The target is the cation tolerance protein CutA.

Target sequence: MADHLLVYITTQNEAEALRIGRAVVESRLAACANVLPAIRSVYWWDGRVVEDGEALLLLKTRAGVLEPLIQAVRELHSYSVPCVTAFPIVGGNPDYLKWVTEETTGGMNSGPGAPPPGAGGS

Starting nanobody, numbered sequentially along its chain: ELQLVESGGGLVQAGGSLTVSCAASGSTSRIYNTGWSRQAPGKERELVAEIAIDDYTNYADTVKGRFTISRDNAKNTLYLQMNSLKPEDTAMYYCAAMRFDVEEGGGKVYWGQGTQVTVSG

Co-folded model of the target and the binder:
Amino acid sequence: MADHLLVYITTQNEAEALRIGRAVVESRLAACANVLPAIRSVYWWDGRVVEDGEALLLLKTRAGVLEPLIQAVRELHSYSVPCVTAFPIVGGNPDYLKWVTEETTGGMNSGPGAPPPGAGGS
Amino acid sequence: ELQLVESGGGLVQAGGSLTVSCAASGSTSRIYNTGWSRQAPGKERELVAEIAIDDYTNYADTVKGRFTISRDNAKNTLYLQMNSLKPEDTAMYYCAAMRFDVEEGGGKVYWGQGTQVTVSG
Repeated sequence: MADHLLVYITTQNEAEALRIGRAVVESRLAACANVLPAIRSVYWWDGRVVEDGEALLLLKTRAGVLEPLIQAVRELHSYSVPCVTAFPIVGGNPDYLKWVTEETTGGMNSGPGAPPPGAGGS
Repeated sequence: ELQLVESGGGLVQAGGSLTVSCAASGSTSRIYNTGWSRQAPGKERELVAEIAIDDYTNYADTVKGRFTISRDNAKNTLYLQMNSLKPEDTAMYYCAAMRFDVEEGGGKVYWGQGTQVTVSG
């Protein structure tokens, strides 16, 4: 089963890629983020082929959280129609893939917005 | 804003069963993980069970095989079925949801007020 995904995201610049990557990893929507700070993009814009400088954000995650991950990226991204696409990971180091699953589950007692651990009951 | 309200707690004899429920209201979009934690007197809050948006579940070792988490998306309600209850399960049980909050820069955990479960021996 292709339970793990590589998610491909282009951003305006490296700072945006790092900001989005950090947010989705902290949220347990991705296990890790890799940033390539400078890529060249060629695409159609307003009837012309343009060339642009961008950054690339690569995420490794589990398939079960792809929908909320895409929604989170769309909300964080500066573009109105951002490139957010997923590729199946068809195989790999099983310990690494298990780690990807583990880091994209849990977090209810920790993570952004979690309350501090309680002092305990009375 | 997201609100979580637990119900169904109470007193039950050891070996018995109980279902606790958690109703979500308000801003229920963008929830991608939900679960139950508990806090016994003098102890730190601990995760009991969780269920992700794709129904992937995790359980604490101490409850595996006895507790079952489930969700009814049409009712925005999360359940915890607790069977074969032990005095050690006595705790305040809290519902939690992880919701992506753009203003917080990521996921935020929202908590209910809790429902008391007391297992007598």

All structures and changes in binding described here are computed, and none has been checked by measurement.

Round 1 makes the replacements R30Y, N33L and Y56E. In the starting binder, Arg30 forms a salt bridge with target Glu75, Asn33 hydrogen-bonds to the backbone of target Gly106, and Tyr56 rests on target Arg62, Thr101 and Thr105. Following these replacements, the binder is predicted to bind far less tightly, and they are dropped. No reliable complex emerges. Losing the salt bridge may matter, but the effects cannot be separated.

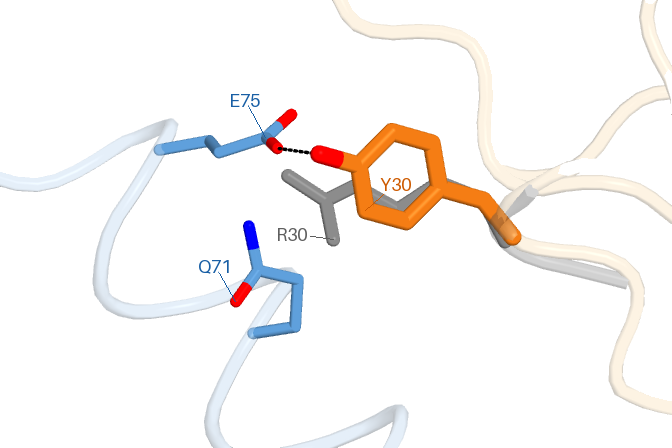
R30Y beside target Gln71 and Glu75, with the old side chain gray, the new one orange and target residues blue. In every panel, a dashed line is a polar contact in that particular model; some don't hold up in repeat predictions, and the text doesn't count them.

Round 2 tries Y32F and D54N. Binder Tyr32 hydrogen-bonds to the backbone of target Ser27, while binder Asp54 pairs with target Arg62. If tested, this variant is expected to come out far behind the starting design. It cannot be placed with confidence. Both replacements preserve shape, suggesting that the hydroxyl, the negative charge or both are important.

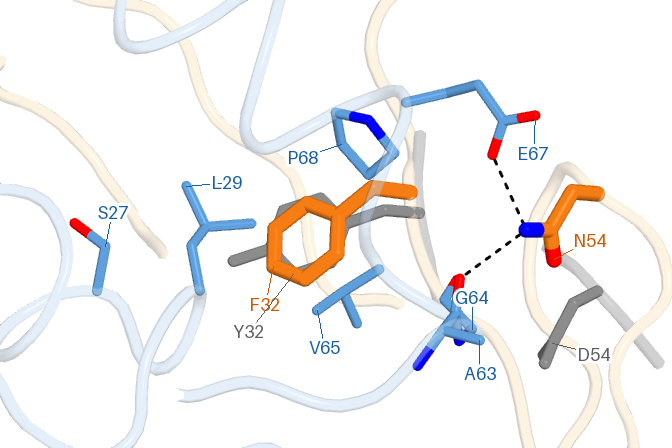
Y32F and D54N near target Ser27, Leu29, Gly64 and Pro68.

Round 3 introduces N58R in CDR2 and V102A in CDR3. Binder Asn58 has no lasting contact, and Val102 lies against target Glu75. According to the prediction, the pair makes the binder better at holding the target, and both are kept. Arg58 hydrogen-bonds to target Thr105, and Ala102 fits against target Glu75 and Leu76. Arginine's longer reach may help, though either replacement could be responsible.

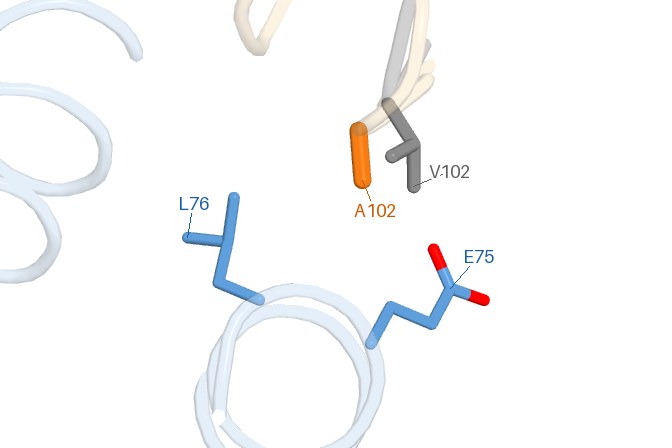
V102A beside target Glu75 and Leu76.

Round 4 combines R30Y, Y32F and G107Y. Binder Arg30 pairs with target Glu75, while binder Tyr32 and the backbone of binder Gly107 hydrogen-bond to target Ser27. Carrying these replacements, the binder forms a predicted interaction far weaker than that of the best design so far. No dependable structure results, perhaps because polar links to both target residues are disturbed together.

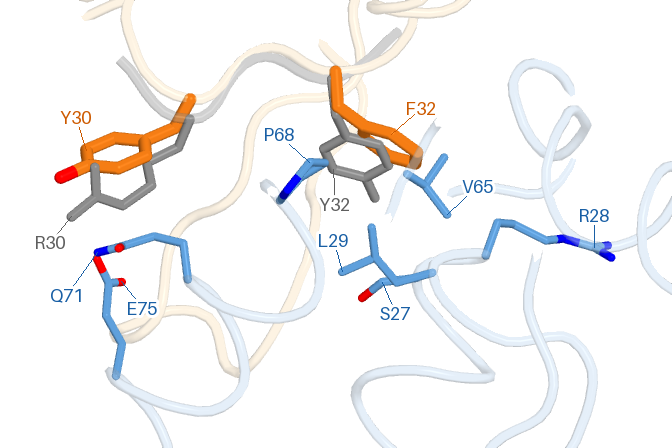
Y32F and R30Y near target Ser27, Leu29, Pro68 and Glu75.

Round 5 makes R58E, A102V and V109D. Binder Arg58 bonds to target Thr105, Ala102 touches target Glu75 and Leu76, and Val109 rests on target Met108. Per the model, the set probably lowers affinity sharply. The binding arrangement is uncertain, but a carboxylate beside the nonpolar methionine is one plausible cost.

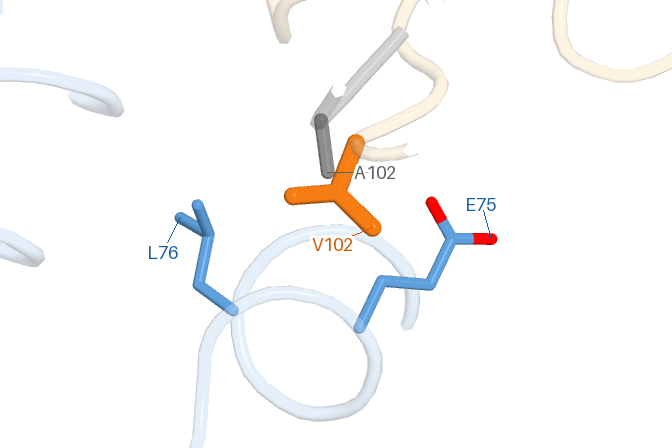
A102V beside target Glu75 and Leu76.

Round 6 tries N33Y in CDR1 and G105L in CDR3. Binder Asn33 bonds to the backbone of target Gly106, and binder Gly105 grazes target Ala23. Following these replacements, the binder is predicted to bind more tightly, so both go forward. Tyr33 hydrogen-bonds to the backbones of target Arg28 and Thr104 and nestles among Val65, Thr105, Gly106 and Met108. Binder Glu50 also gains bonds to the target backbone at Gly107 and Met108. Since Leu105 makes little contact, the space-filling tyrosine is the likelier contributor, though this round does not isolate it.

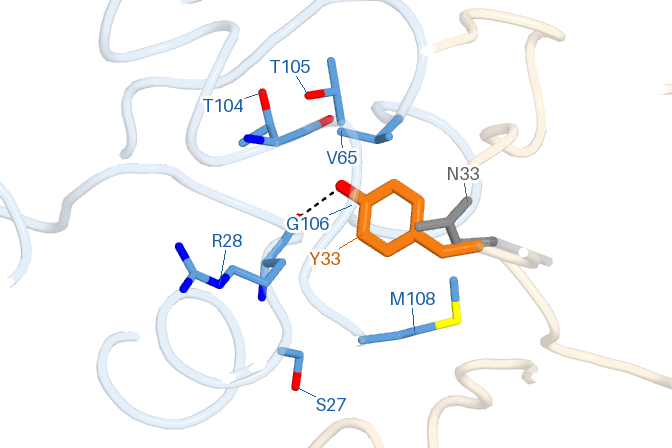
N33Y among target Arg28, Val65, Thr104, Gly106 and Met108.

Round 7 introduces I53M and L105F. Binder Ile53 lies on target Pro68, and Leu105 brushes target Ala23 and Leu76. In a test, this variant would be expected to fall far behind the best design so far. Met53 still meets the proline and Phe105 skims target Glu26, but binder Tyr32 loses target Ser27 and Tyr33 loses target Val65. The new side chains may nudge CDR1 out of place.

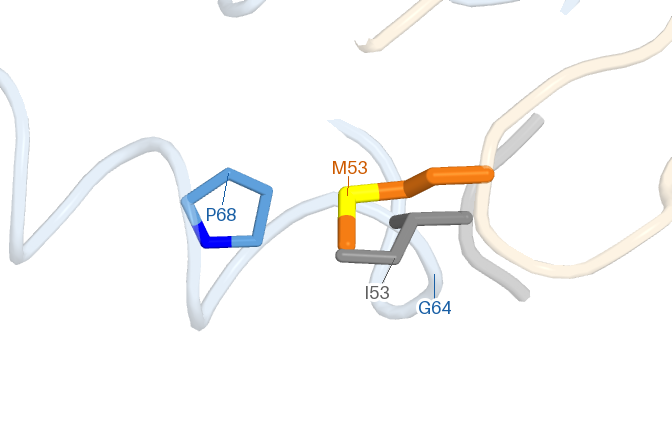
I53M beside target Gly64 and Pro68.

Round 8 pairs R30E with R58F. Binder Arg30 bridges to target Glu75, and Arg58 bonds to target Thr105 and the backbone of Glu102. According to the prediction, the binder becomes far worse at holding the target. No trustworthy complex is found. Glu30 would plausibly repel target Glu75, and a phenyl ring cannot supply arginine's hydrogen bonds.

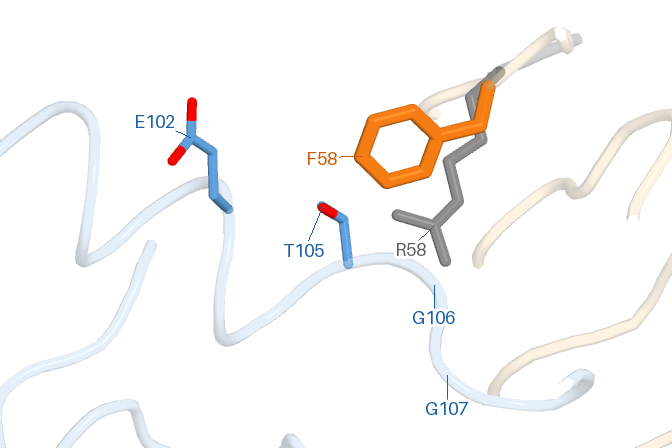
R58F near target Glu102, Thr105 and Gly106.

Round 9 makes R30Y and A52Y. Binder Arg30 contacts target Gln71 and Glu75, while Ala52 in CDR2 just reaches target Arg62. With both tyrosines, the modelled interaction is much weaker than that of the best design so far. Its geometry is unresolved, so the lost salt bridge and crowding at position 52 remain only possible causes.

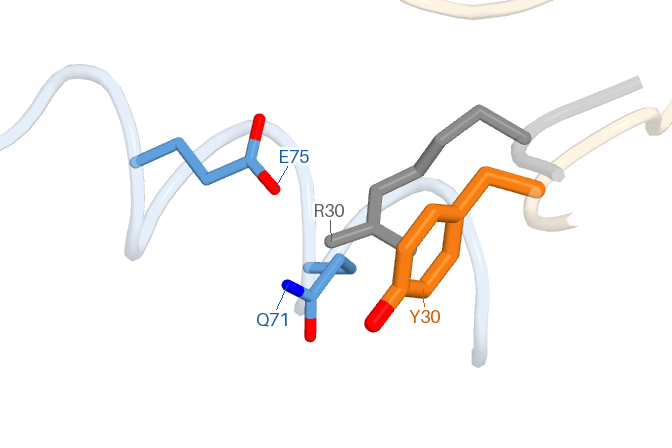
R30Y beside target Gln71 and Glu75.

Round 10 tries M98K and K108E in CDR3. Binder Met98 lies against target Ser27 and Met108, while Lys108 has no regular partner. Per the model, the pair probably reduces affinity greatly. Lys98 still touches target Met108 and bonds to the backbone of Glu26, and binder Glu108 stays free, but binder Tyr32 loses target Ser27. A charge at position 98 may unsettle this closely packed region.

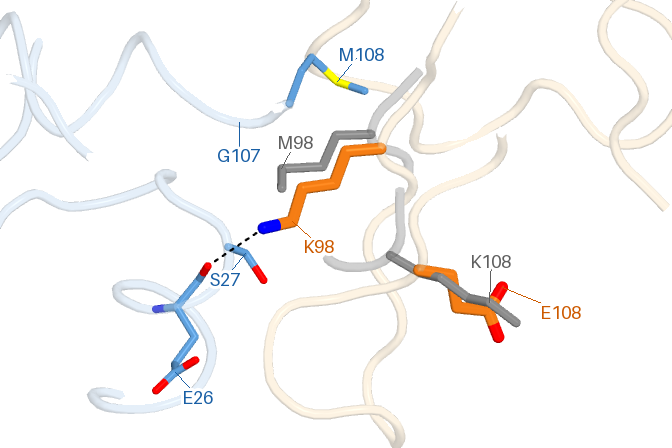
M98K and K108E with target Glu26, Ser27 and Met108.

Round 11 combines R58E and G107K. Binder Arg58 bonds to target Glu102 and Thr105, and binder Gly107 bonds through its backbone to target Ser27. Following these replacements, binding is predicted to be far looser. No convincing placement is obtained. Charge reversal near target Glu102 and added bulk near Ser27 could each contribute.

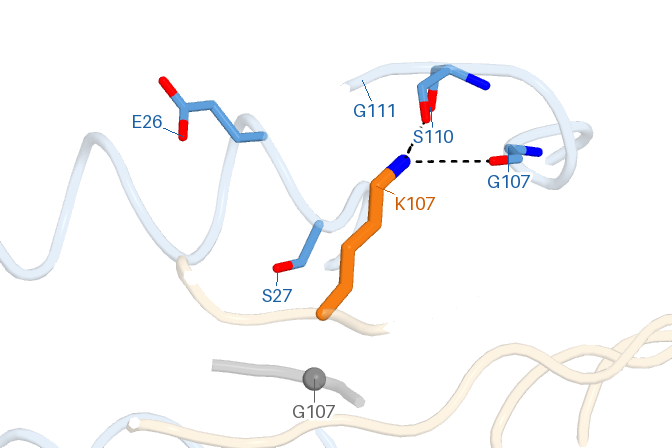
Binder G107K near target Glu26 and Ser27.

Round 12 changes the same binder residues, with the same initial contacts, through R58L and G107E. If tested, the variant is predicted to trail the best design so far by a wide margin. Glu107 keeps the backbone bond to target Ser27, but Leu58 only grazes target Thr105 and Gly106, and binder Tyr33 and Glu50 lose contacts with target Met108. This suggests that arginine helps hold that target loop, although a cost from Glu107 cannot be excluded.

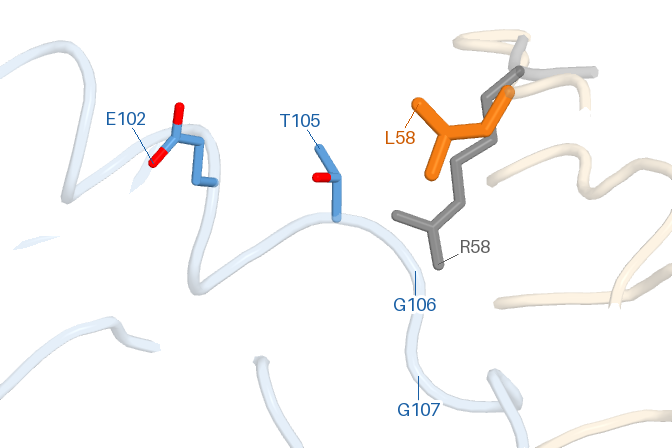
R58L near target Glu102, Thr105 and Gly106.

Round 13 introduces Y33L and D54S. Binder Tyr33 bonds to the backbones of target Arg28 and Thr104, and Asp54 pairs with target Arg62. According to the prediction, these replacements leave the binder much worse at holding the target. The new contacts are uncertain, but leucine cannot reproduce the hydroxyl's bonds, nor serine the salt bridge.

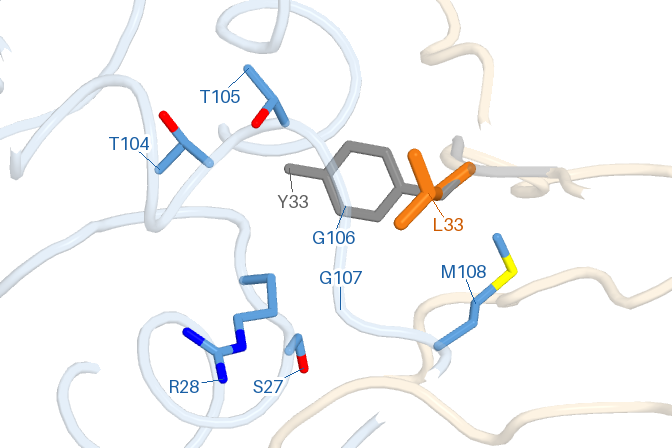
Y33L, with the variant laid onto the earlier design's pose, near target Arg28, Thr104 and Met108.

Round 14 makes I31V, T34S and F100W. In the binder's CDR1, Ile31 has no persistent contact and Thr34 brushes target Met108. In CDR3, Phe100 rests on target Ala72 and Leu76. Carrying these replacements, the binder forms a far stronger predicted interaction than the best design so far, and all three are kept. Trp100 covers target Ser27, Leu29, Ala72 and Leu76 and hydrogen-bonds to Glu75, while binder Leu105 settles against target Glu75 and Leu76. Val31 and Ser34 gain no contacts. The broad indole with its NH donor is a plausible explanation, though indirect CDR1 effects remain possible.

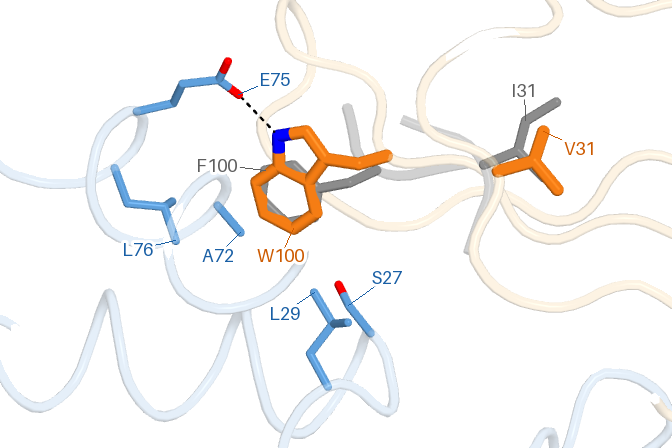
F100W and I31V with target Ser27, Leu29, Ala72, Glu75 and Leu76.

Round 15 tries Y32A, R58Y and A96Y. Binder Tyr32 contacts target Ser27, Leu29 and Pro68, Arg58 bonds to target Glu102 and Thr105, and Ala96 touches target Met108. Per the model, affinity probably falls steeply. Ala32 retains only target Pro68, Tyr58 lies on target Thr101 and Thr105, and Tyr96 meets target Gly106 and Gly107. The binder shifts, and its Tyr33 loses the bonds to target Arg28 and Thr104. Redistributing so much bulk may spoil the fit.

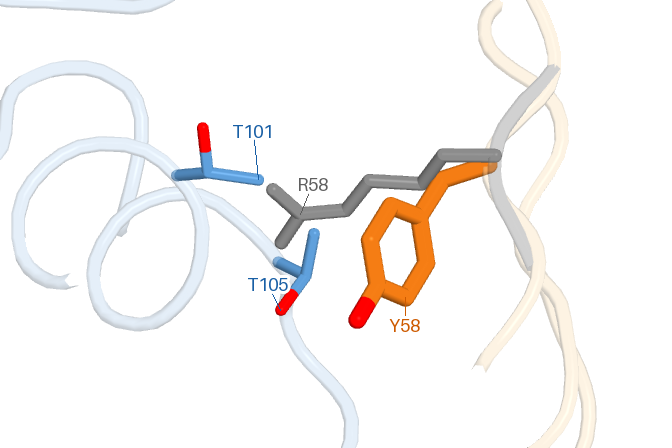
R58Y, with the old binder laid onto the new pose, beside target Thr101 and Thr105.

Round 16 combines Y33N, A102V and E104A. Binder Tyr33 sits between target Arg28 and the loop from Thr104 to Met108, Ala102 grazes target Glu75, and binder Glu104 has no stable partner. Following these replacements, the binder is predicted to bind far less tightly. Val102 touches target Glu75, and Ala104 remains free. Asn33 bonds to the backbones of target Thr105 and Gly106 but lacks the ring's packing, and binder Glu50 loses the contacts gained in round 6. This supports the inference that tyrosine helps seat the target loop.

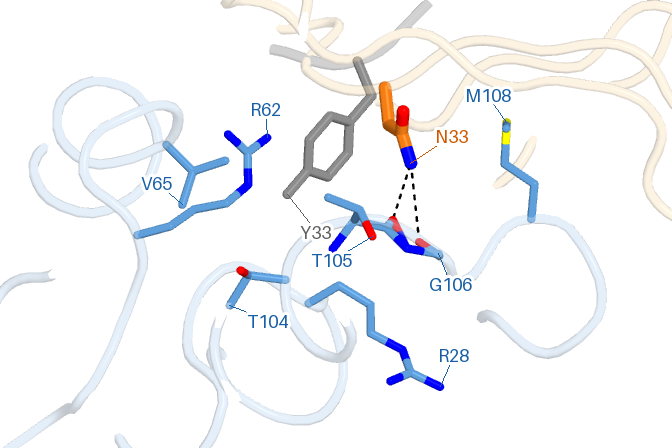
Y33N among target Arg28, Val65, Thr104, Thr105, Gly106 and Met108.

The best design overall comes from round 14. It carries I31V, N33Y, T34S, N58R, F100W, V102A and G105L, has a confidently modelled interface, and is predicted to bind far better than the start.

Final sequence: ELQLVESGGGLVQAGGSLTVSCAASGSTSRVYYSGWSRQAPGKERELVAEIAIDDYTRYADTVKGRFTISRDNAKNTLYLQMNSLKPEDTAMYYCAAMRWDAEELGGKVYWGQGTQVTVSG

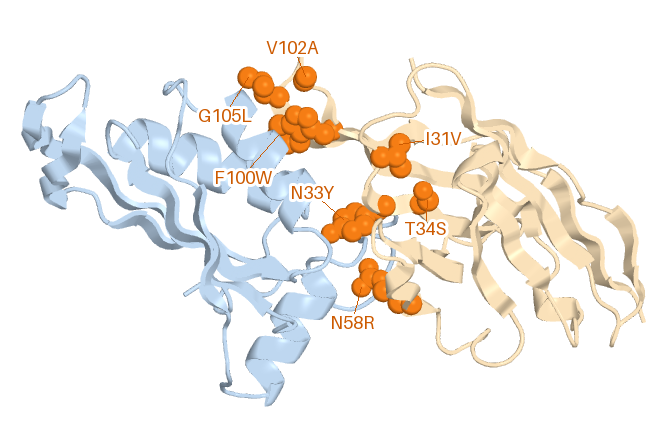
The final complex, with the target pale blue, the binder pale orange and side chains that differ from the start as orange spheres.

Against CutA, the predictions favor aromatic side chains that both pack and hydrogen-bond: tyrosine at binder position 33, between target Arg28 and Thr104, and tryptophan at 100, against the target helix bearing Ala72, Glu75 and Leu76. Around them, they favor retaining the binder's polar links: Arg30 to target Glu75, Asp54 to target Arg62, Tyr32 to target Ser27, Arg58 to target Glu102 and Thr105, and Glu50 to the target's loop backbone. Nonpolar binder residues at 96, 98 and 109 suit target Met108.

The predictions disfavor designs that remove these links, put charge beside target Met108, or enlarge binder Ala52, Ala96 or Gly107. Because every round changes several residues together, each preference for a single position remains an inference.